# Varying a helical minibinder against a DUF5675 protein

The target is a DUF5675 domain-containing protein from Gammaproteobacteria, and the sequence used may represent just one domain of it. Its binding site consists of several strands and nearby loops, including the C-terminal tail.

Target sequence: MRKVVLQRFESSDFGTLGHVFIDGKLFCLSMEPPERNNKTNQSCIPAGQYRCIWHRSPRYGWVYLVTGVPGRGHILIHPGNLGGDTFKGLKTHTKGCLLLGRRSGWLGKQRAVLISRPTVKKFYQAMGRKGFMLDIQGDLLCGN

Starting binder, 75 residues: DLEKEAISTLEYLVDKAIEKLSKKMPKKELKKYEKDIKKVAKRIKKKIKKEGFTLKILKELFKEIVKEFEKLLKR

The two are predicted to dock like this:
Amino acid sequence: MRKVVLQRFESSDFGTLGHVFIDGKLFCLSMEPPERNNKTNQSCIPAGQYRCIWHRSPRYGWVYLVTGVPGRGHILIHPGNLGGDTFKGLKTHTKGCLLLGRRSGWLGKQRAVLISRPTVKKFYQAMGRKGFMLDIQGDLLCGN
Amino acid sequence: DLEKEAISTLEYLVDKAIEKLSKKMPKKELKKYEKDIKKVAKRIKKKIKKEGFTLKILKELFKEIVKEFEKLLKR
């Protein structure tokens, strides 16, 4: 299996940004919801190691599923830009799923990943639609 | 451009480290730490331009930031 590391580096009410490395080389950026203790529909998932499988979602078609998440189902890797805290009135494209993009930026007043749909397509191609291990690593500067 | 994103992350991490220290030390000592960590950041930036942004380089940056912080707290 190829090794994929998602290293989170920025977290706020606008979401959690990370770098995605394939075999130690930067491939893209990620967006997740803010850290809210793995609370369903609110939080990014816990840091840790997850097996990801090529999976047919009725809603999204063929995507990657992140399996083995404690207390969470249907955590996917799919297109989207925003991961804001909806309880604070911010917009989101994810309630726990991992969004990918080529650049970071802003959509209106919200922190975002950009160029998501092409980036996700390239990620699926790079992984060969085969299973892989995802290692999600927490914020490097701890306390966020 | 992924190189630009990598450099932006480097600058973000440096700024966050300086921000955390600003709450714990006098201005004079903060400027010395800031100068030292910016030298580390400059060296890492050259490495990114030469080798690309790798997980190893990101971990090296984090390790150097922590090391500089620990030097100041070891008294």

Every structure and every effect on binding described here was computed by a predictive model, not measured. Each variant was made from, and compared with, the best design so far, called the template. Substitutions always refer to the binder.

## E5K/K59P

The binder's Glu5, in helix 1, touched the target's Leu29 and Arg103 and hydrogen-bonded to Ser104. Its Lys59, in helix 3, hydrogen-bonded to the target's Gln7 and Gln137. Swapping in E5K/K59P gave a far weaker predicted binder, and the template stayed.

The model could not place this variant reliably. Lysine may have been repelled by the target's arginines, and proline may have disrupted the helix, but their effects could not be separated.

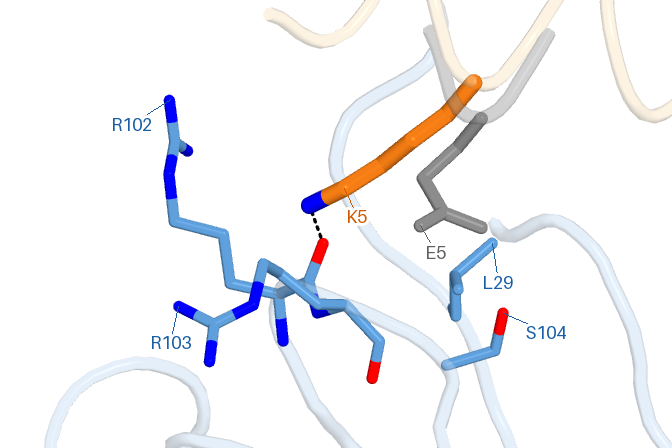
E5K near the target's Leu29, Arg102, Arg103 and Ser104, with the old side chain gray, the new one orange and target residues blue. Only one of the repeated predictions is pictured each time, with dashes for its possible hydrogen bonds; a bond that most other predictions lack is treated as absent in the text.

## K20Y

Lys20, in the binder's helix 1, hydrogen-bonded to the backbone of the target's Leu141. Under K20Y, predicted binding was worse, so lysine was retained.

Tyrosine made no lasting contact. A flexible chain ending in an amine was probably better suited to reaching that backbone than a rigid ring.

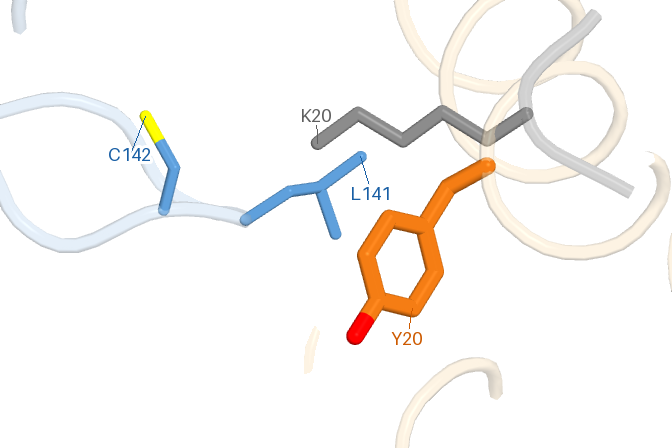
K20Y beside the target's Leu141 and Cys142.

## K16R

One turn earlier, the binder's Lys16 rested against the target's Leu141. In this binder, K16R boosted predicted binding, and the variant became the template.

Arginine kept that contact while adding a salt bridge to the target's Asp139 and a hydrogen bond to its Phe9 backbone. The broad guanidinium group can serve several partners at once, which likely explains the gain.

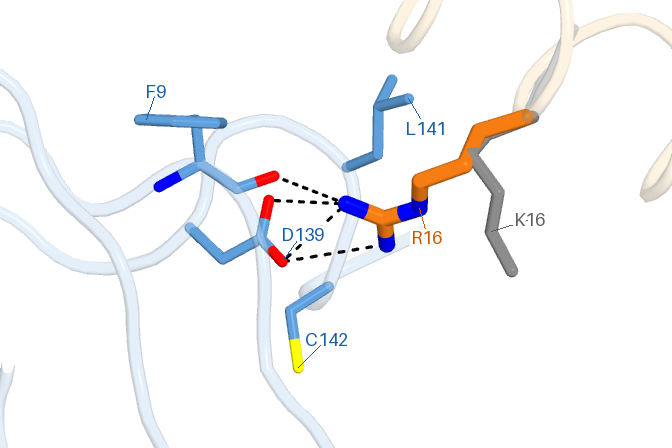
K16R with the target's Phe9, Asp139, Leu141 and Cys142.

## E5Y/T54Y

The binder's Glu5 hydrogen-bonded to the target's Ser104 beside Leu29 and Arg103, while its loop residue Thr54 grazed the target's Phe21 and Gly24. With E5Y/T54Y in place, predicted binding was weaker than for the template, and both were dropped.

Tyr5 touched only the target's Arg103, and Tyr54 lay against Gly24 and Lys25. Either the lost hydrogen bonds or the bulkier loop could have been responsible.

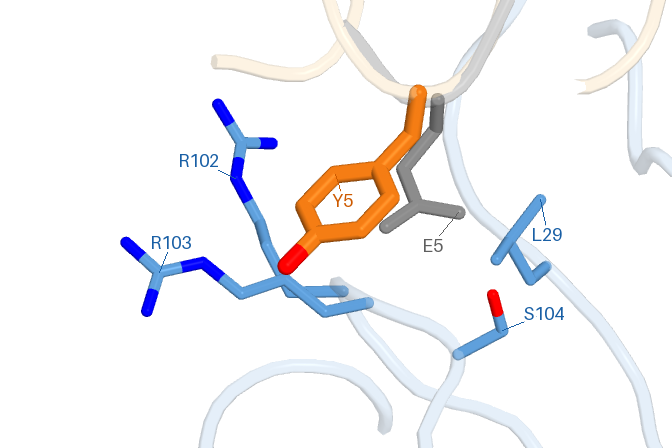
E5Y near the target's Leu29, Arg102, Arg103 and Ser104.

## E5Y

Here the binder's Glu5, the partner of the target's Ser104, was replaced alone. Judged against the template, the E5Y variant's predicted hold was neither firmer nor looser, and it was not adopted.

Tyr5 hydrogen-bonded to the target's His19 and touched Leu26 and Leu29. The binder's Thr9 lost its contacts, while its Tyr12 gained a hydrogen bond to the target's Glu10. These trades apparently balanced, suggesting that the previous loss came from T54Y or the combination.

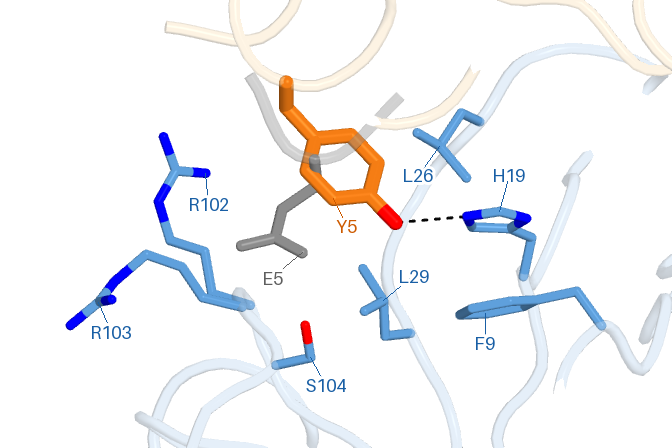
E5Y among the target's His19, Leu26, Leu29 and Ser104.

## L21F

The binder's Leu21, in helix 1, had no persistent contact with the target. Swapping in L21F produced a stronger predicted binder, which became the template.

Phenylalanine made no persistent contact either, so the interface does not explain the gain. Better packing within the binder is one possibility.

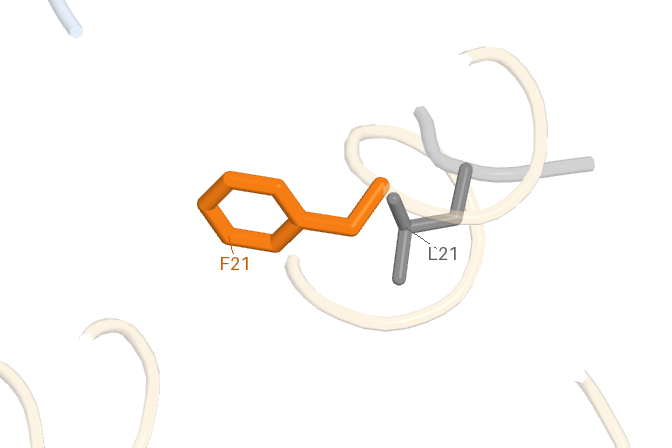
L21F, with no target residue close enough to draw.

## L2F/F53V

The binder's Leu2, in helix 1, touched the target's Leu26. Its loop residue Phe53 covered the target's His19, Phe21 and Leu26 and shared a backbone hydrogen bond with Leu26. Under L2F/F53V, modelled binding was worse, and the template stood.

Phe2 spread across the target's Leu26 to Leu29 and Arg102. Val53 kept the backbone bond but lost His19 and Phe21. Valine may have been too short for this patch, although neither substitution was tested alone.

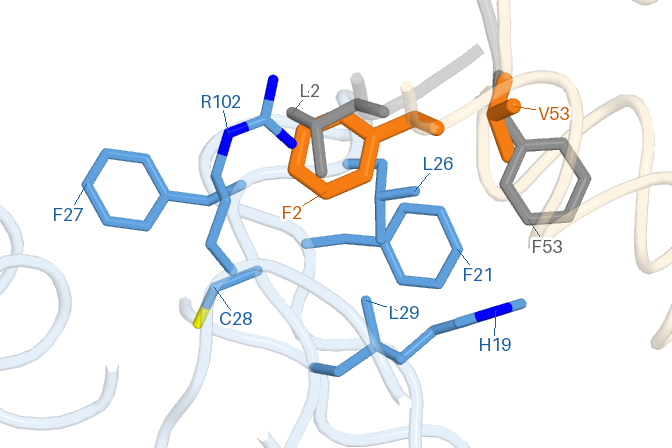
L2F/F53V with the target's His19, Phe21, Leu26, Phe27, Cys28, Leu29 and Arg102.

## L13F

Leu13, in the binder's helix 1, only brushed the target's Phe9 and Leu141. L13F did not appreciably alter predicted binding and was not kept.

The ring settled against the target's Leu140 and Leu141. There was evidently room for a larger hydrophobic group, but little reward for it.

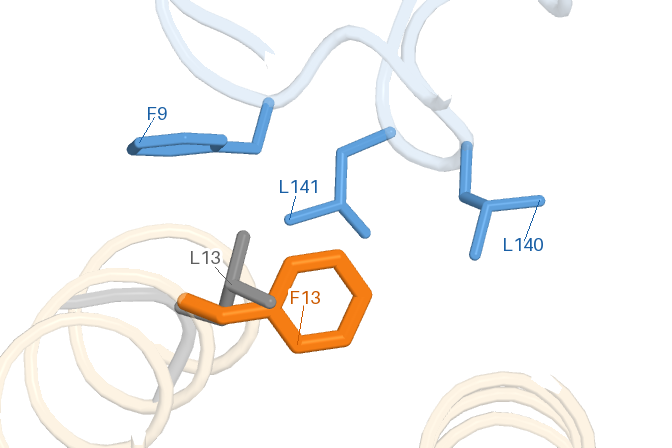
L13F beside the target's Phe9, Leu140 and Leu141.

## R16K

The binder's Arg16 linked the target's Phe9 backbone, Asp139 and Leu141. With R16K in place, predicted binding was weaker than for the template, so arginine stayed.

Lysine merely skimmed Leu141. Since both residues are positive, this reversal suggests that arginine's reach and hydrogen-bonding geometry mattered beyond its charge.

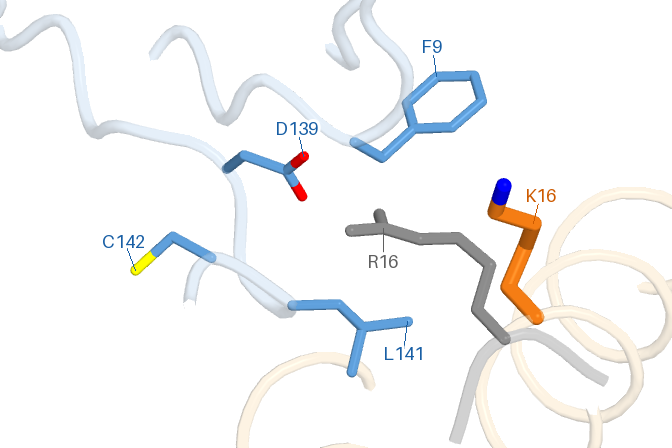
R16K with the target's Phe9, Asp139, Leu141 and Cys142.

## L13E/F62Y

The binder's Leu13 lightly touched the target's Phe9 and Leu141, and its Phe62, in helix 3, lay against the target's Leu140 and Leu141. Judged against the template, the L13E/F62Y variant's predicted hold was far looser, and it was discarded.

Tyr62 preserved the leucine contacts, but Glu13 sat near the target's Asp139, and the binder's Glu5 lost its bond to the target's Ser104 backbone. Repulsion between the acids is a plausible cause, though a cost from tyrosine's hydroxyl cannot be excluded.

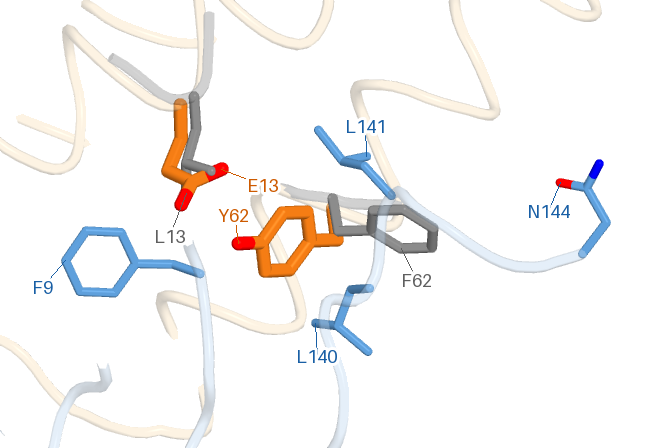
L13E/F62Y near the target's Phe9, Leu140, Leu141 and Asn144.

## R16H

The binder's Arg16, bonded to the target's Asp139 and Phe9 backbone, was replaced again. Swapping in R16H left a far weaker predicted binder, and the template was unchanged.

Histidine touched the target's Leu141 but made neither polar interaction, probably because it is shorter and mostly uncharged. The binder's Phe53 also lost the target's Phe21, hinting at a wider shift.

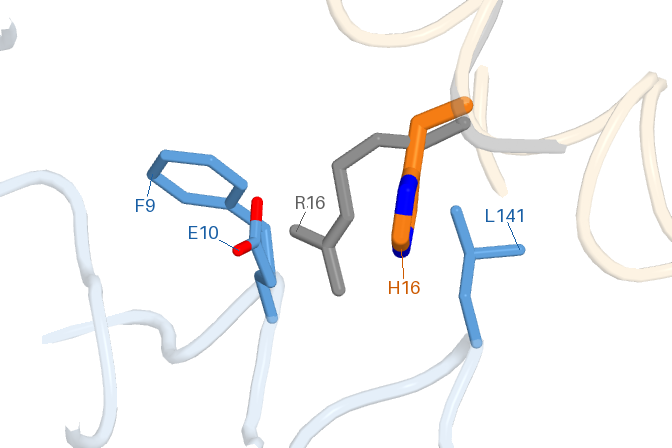
R16H near the target's Phe9, Glu10 and Leu141, with the old binder laid onto the new pose.

## T9Y

Thr9, in the binder's helix 1, touched the target's Phe9 and His19 and hydrogen-bonded to the latter. Under T9Y, predicted binding was essentially unaffected, and threonine remained.

Tyrosine touched both rings without the hydrogen bond. The binder's Glu5 bonded to the target's His19 instead, giving up contacts with Arg103 and Ser104, so its rearrangement may have compensated.

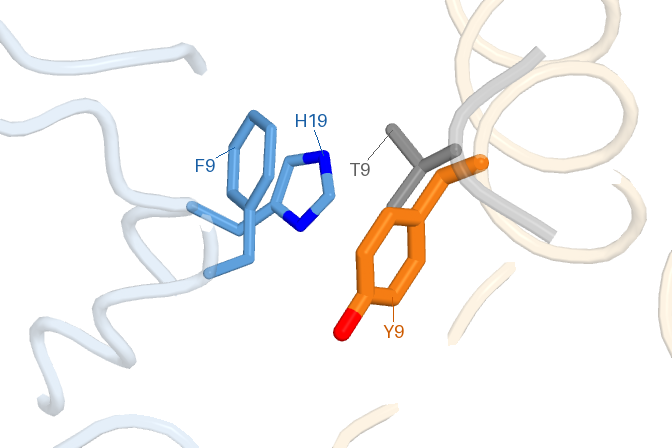
T9Y against the target's Phe9 and His19.

## T9S/K59Y

The binder's Thr9 hydrogen-bonded to the target's His19 beside Phe9, and its Lys59 to the target's Gln7 and Gln137. Together, T9S/K59Y boosted predicted binding, and both entered the template.

Ser9 kept the His19 bond with less packing. Tyr59 bonded to Gln137, lost Gln7 and leaned on the target's Leu140. A ring bearing a hydroxyl plausibly suits this mixed polar and hydrophobic surface, but the gain belongs to the pair.

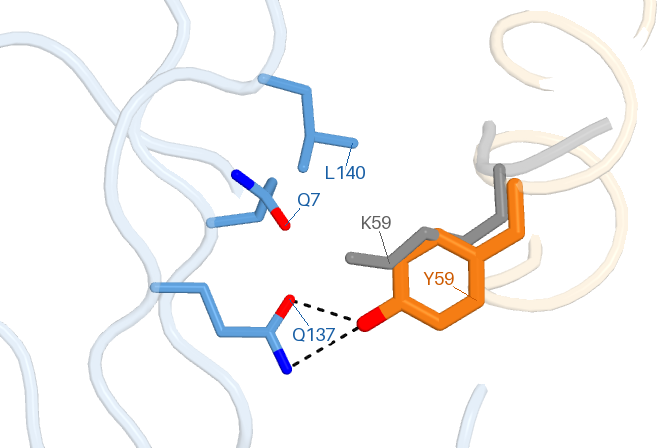
K59Y with the target's Gln7, Gln137 and Leu140.

## L10M/F53L

The binder's Leu10, in helix 1, made no stable target contact, whereas its Phe53 covered the target's His19, Phe21 and Leu26. With L10M/F53L in place, predicted binding was about the same as for the template, which was retained.

Met10 stayed out of the interface, and the binder's Tyr59 lost the target's Leu140. Leu53 lost His19 but kept Phe21, Leu26 and the backbone bond. Unlike valine, leucine still reached the target's Phe21, which may be why it was tolerated.

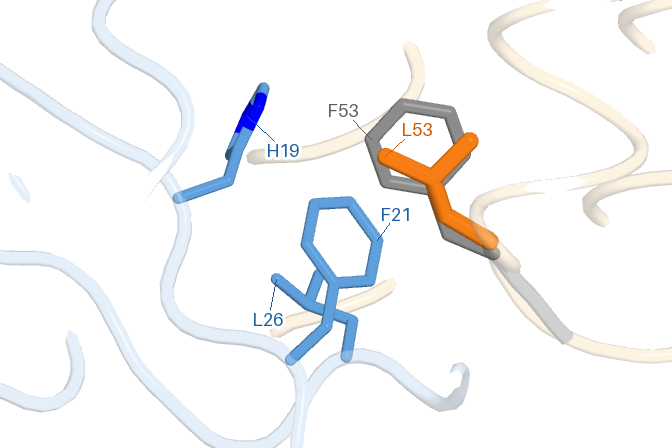
F53L against the target's His19, Phe21 and Leu26.

## D1F/S9D

Asp1, at the binder's N-terminus, glanced off the target's Arg103, and the binder's Ser9 hydrogen-bonded to the target's His19. Judged against the template, the D1F/S9D variant's modelled hold was much the same, and it was set aside.

Asp9 preserved the His19 bond, and the binder's Glu5 gained a salt bridge to the target's Arg102. Phe1 lay on the target's Leu26, Phe27 and Leu29, but the binder's Leu2 lost Leu26 and Arg102. New contacts seem largely to have replaced old ones.

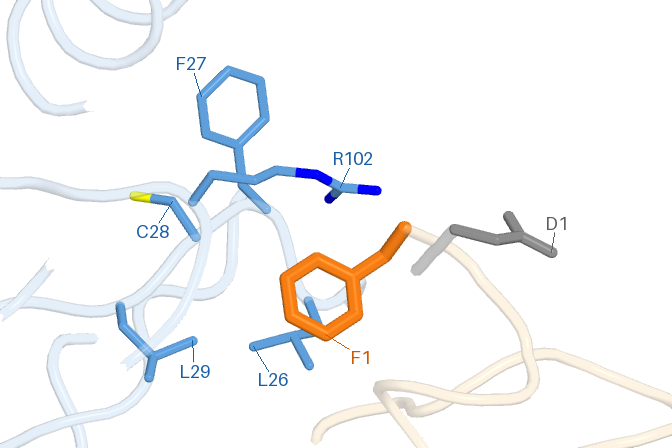
D1F near the target's Leu26, Phe27, Cys28, Leu29 and Arg102, with the old binder laid onto the new pose.

## L55V

Leu55, in the binder's helix 3, touched the target's Val5, Phe21 and Gly24 and made a backbone hydrogen bond with Gly24. Swapping in L55V left predicted binding level with the template's, so leucine stayed.

Valine lost only the Val5 contact, suggesting that this extra reach was dispensable.

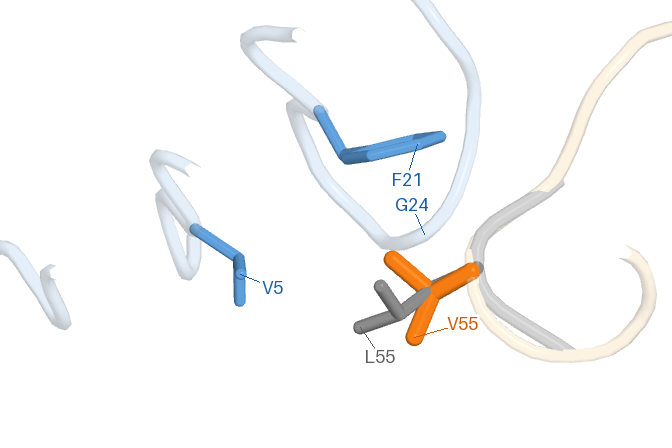
L55V with the target's Val5, Phe21 and Gly24.

## E3L

Glu3, in the binder's helix 1, had no regular target partner. Under E3L, predicted binding was about unchanged, and the substitution was not carried forward.

Leucine found no partner either, so its hydrophobic surface presumably had nothing on the target to cover.

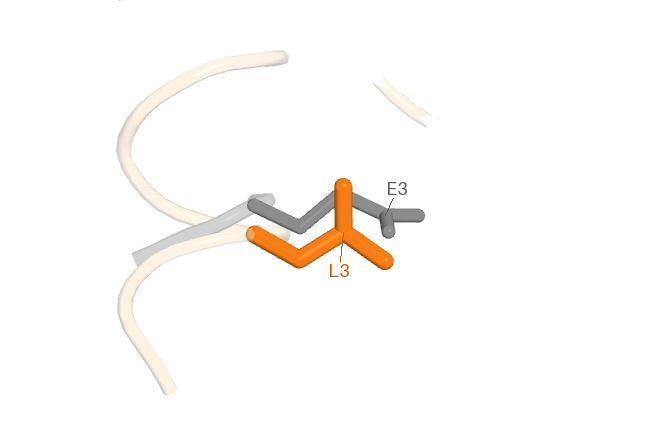
E3L, with no target residue near enough to show.

## K56S

Lys56, in the binder's helix 3, also lacked a lasting target contact. In this binder, K56S did not noticeably alter predicted binding, and the template stayed.

Serine likewise remained clear of the target, so the lysine's charge apparently contributed little.

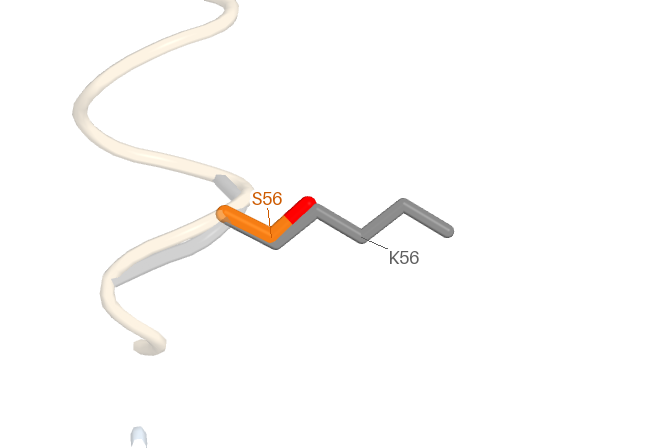
K56S, with no target residue within drawing range.

## The resulting design

The best design overall was the T9S/K59Y variant, which also carried K16R and L21F. It was predicted to bind far better than the starting design, with a confidently modelled interface.

Final sequence: DLEKEAISSLEYLVDRAIEKFSKKMPKKELKKYEKDIKKVAKRIKKKIKKEGFTLKILYELFKEIVKEFEKLLKR

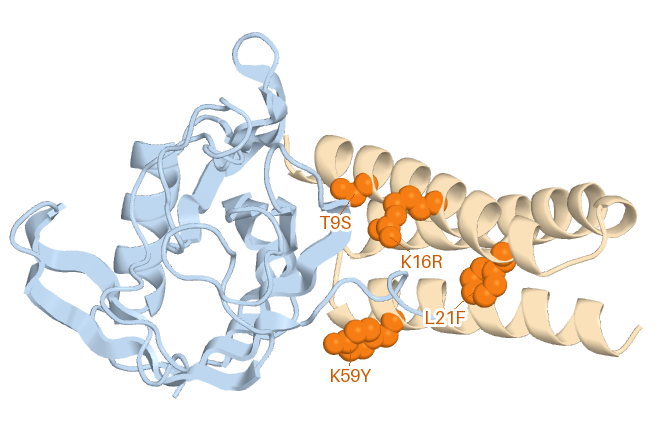
The whole final complex, with the target pale blue, the binder pale orange and side chains that differ from the start as orange spheres.

## What this target wants from a binder

Along the binder's helix 1, the predictions favored arginine at 16, joining the target's Asp139 to its Phe9 backbone, and lysine at 20, reaching the tail's backbone. Binder position 9 accepted several side chains, with the target's His19 finding a hydrogen-bond partner at either 9 or 5. The binder's Glu5 bonded to the target's Ser104 but was replaceable by tyrosine. Phenylalanine was favored at binder position 21 despite lying outside the interface.

On the binder's loop and helix 3, the predictions supported phenylalanine or leucine at 53 and leucine or valine at 55, covering the target's Phe21 while their backbones bonded to its Leu26 and Gly24. The binder's Phe62 covered the target's Leu140 and Leu141, and its Tyr59, favored together with Ser9, spanned the target's Gln137 and Leu140.

The predictions argued against lysine or histidine at binder position 16 and tyrosine at 20. With less certainty, because they came in pairs, they also discouraged an acid at 13, lysine at 5, proline at 59, valine at 53 and tyrosine at 54.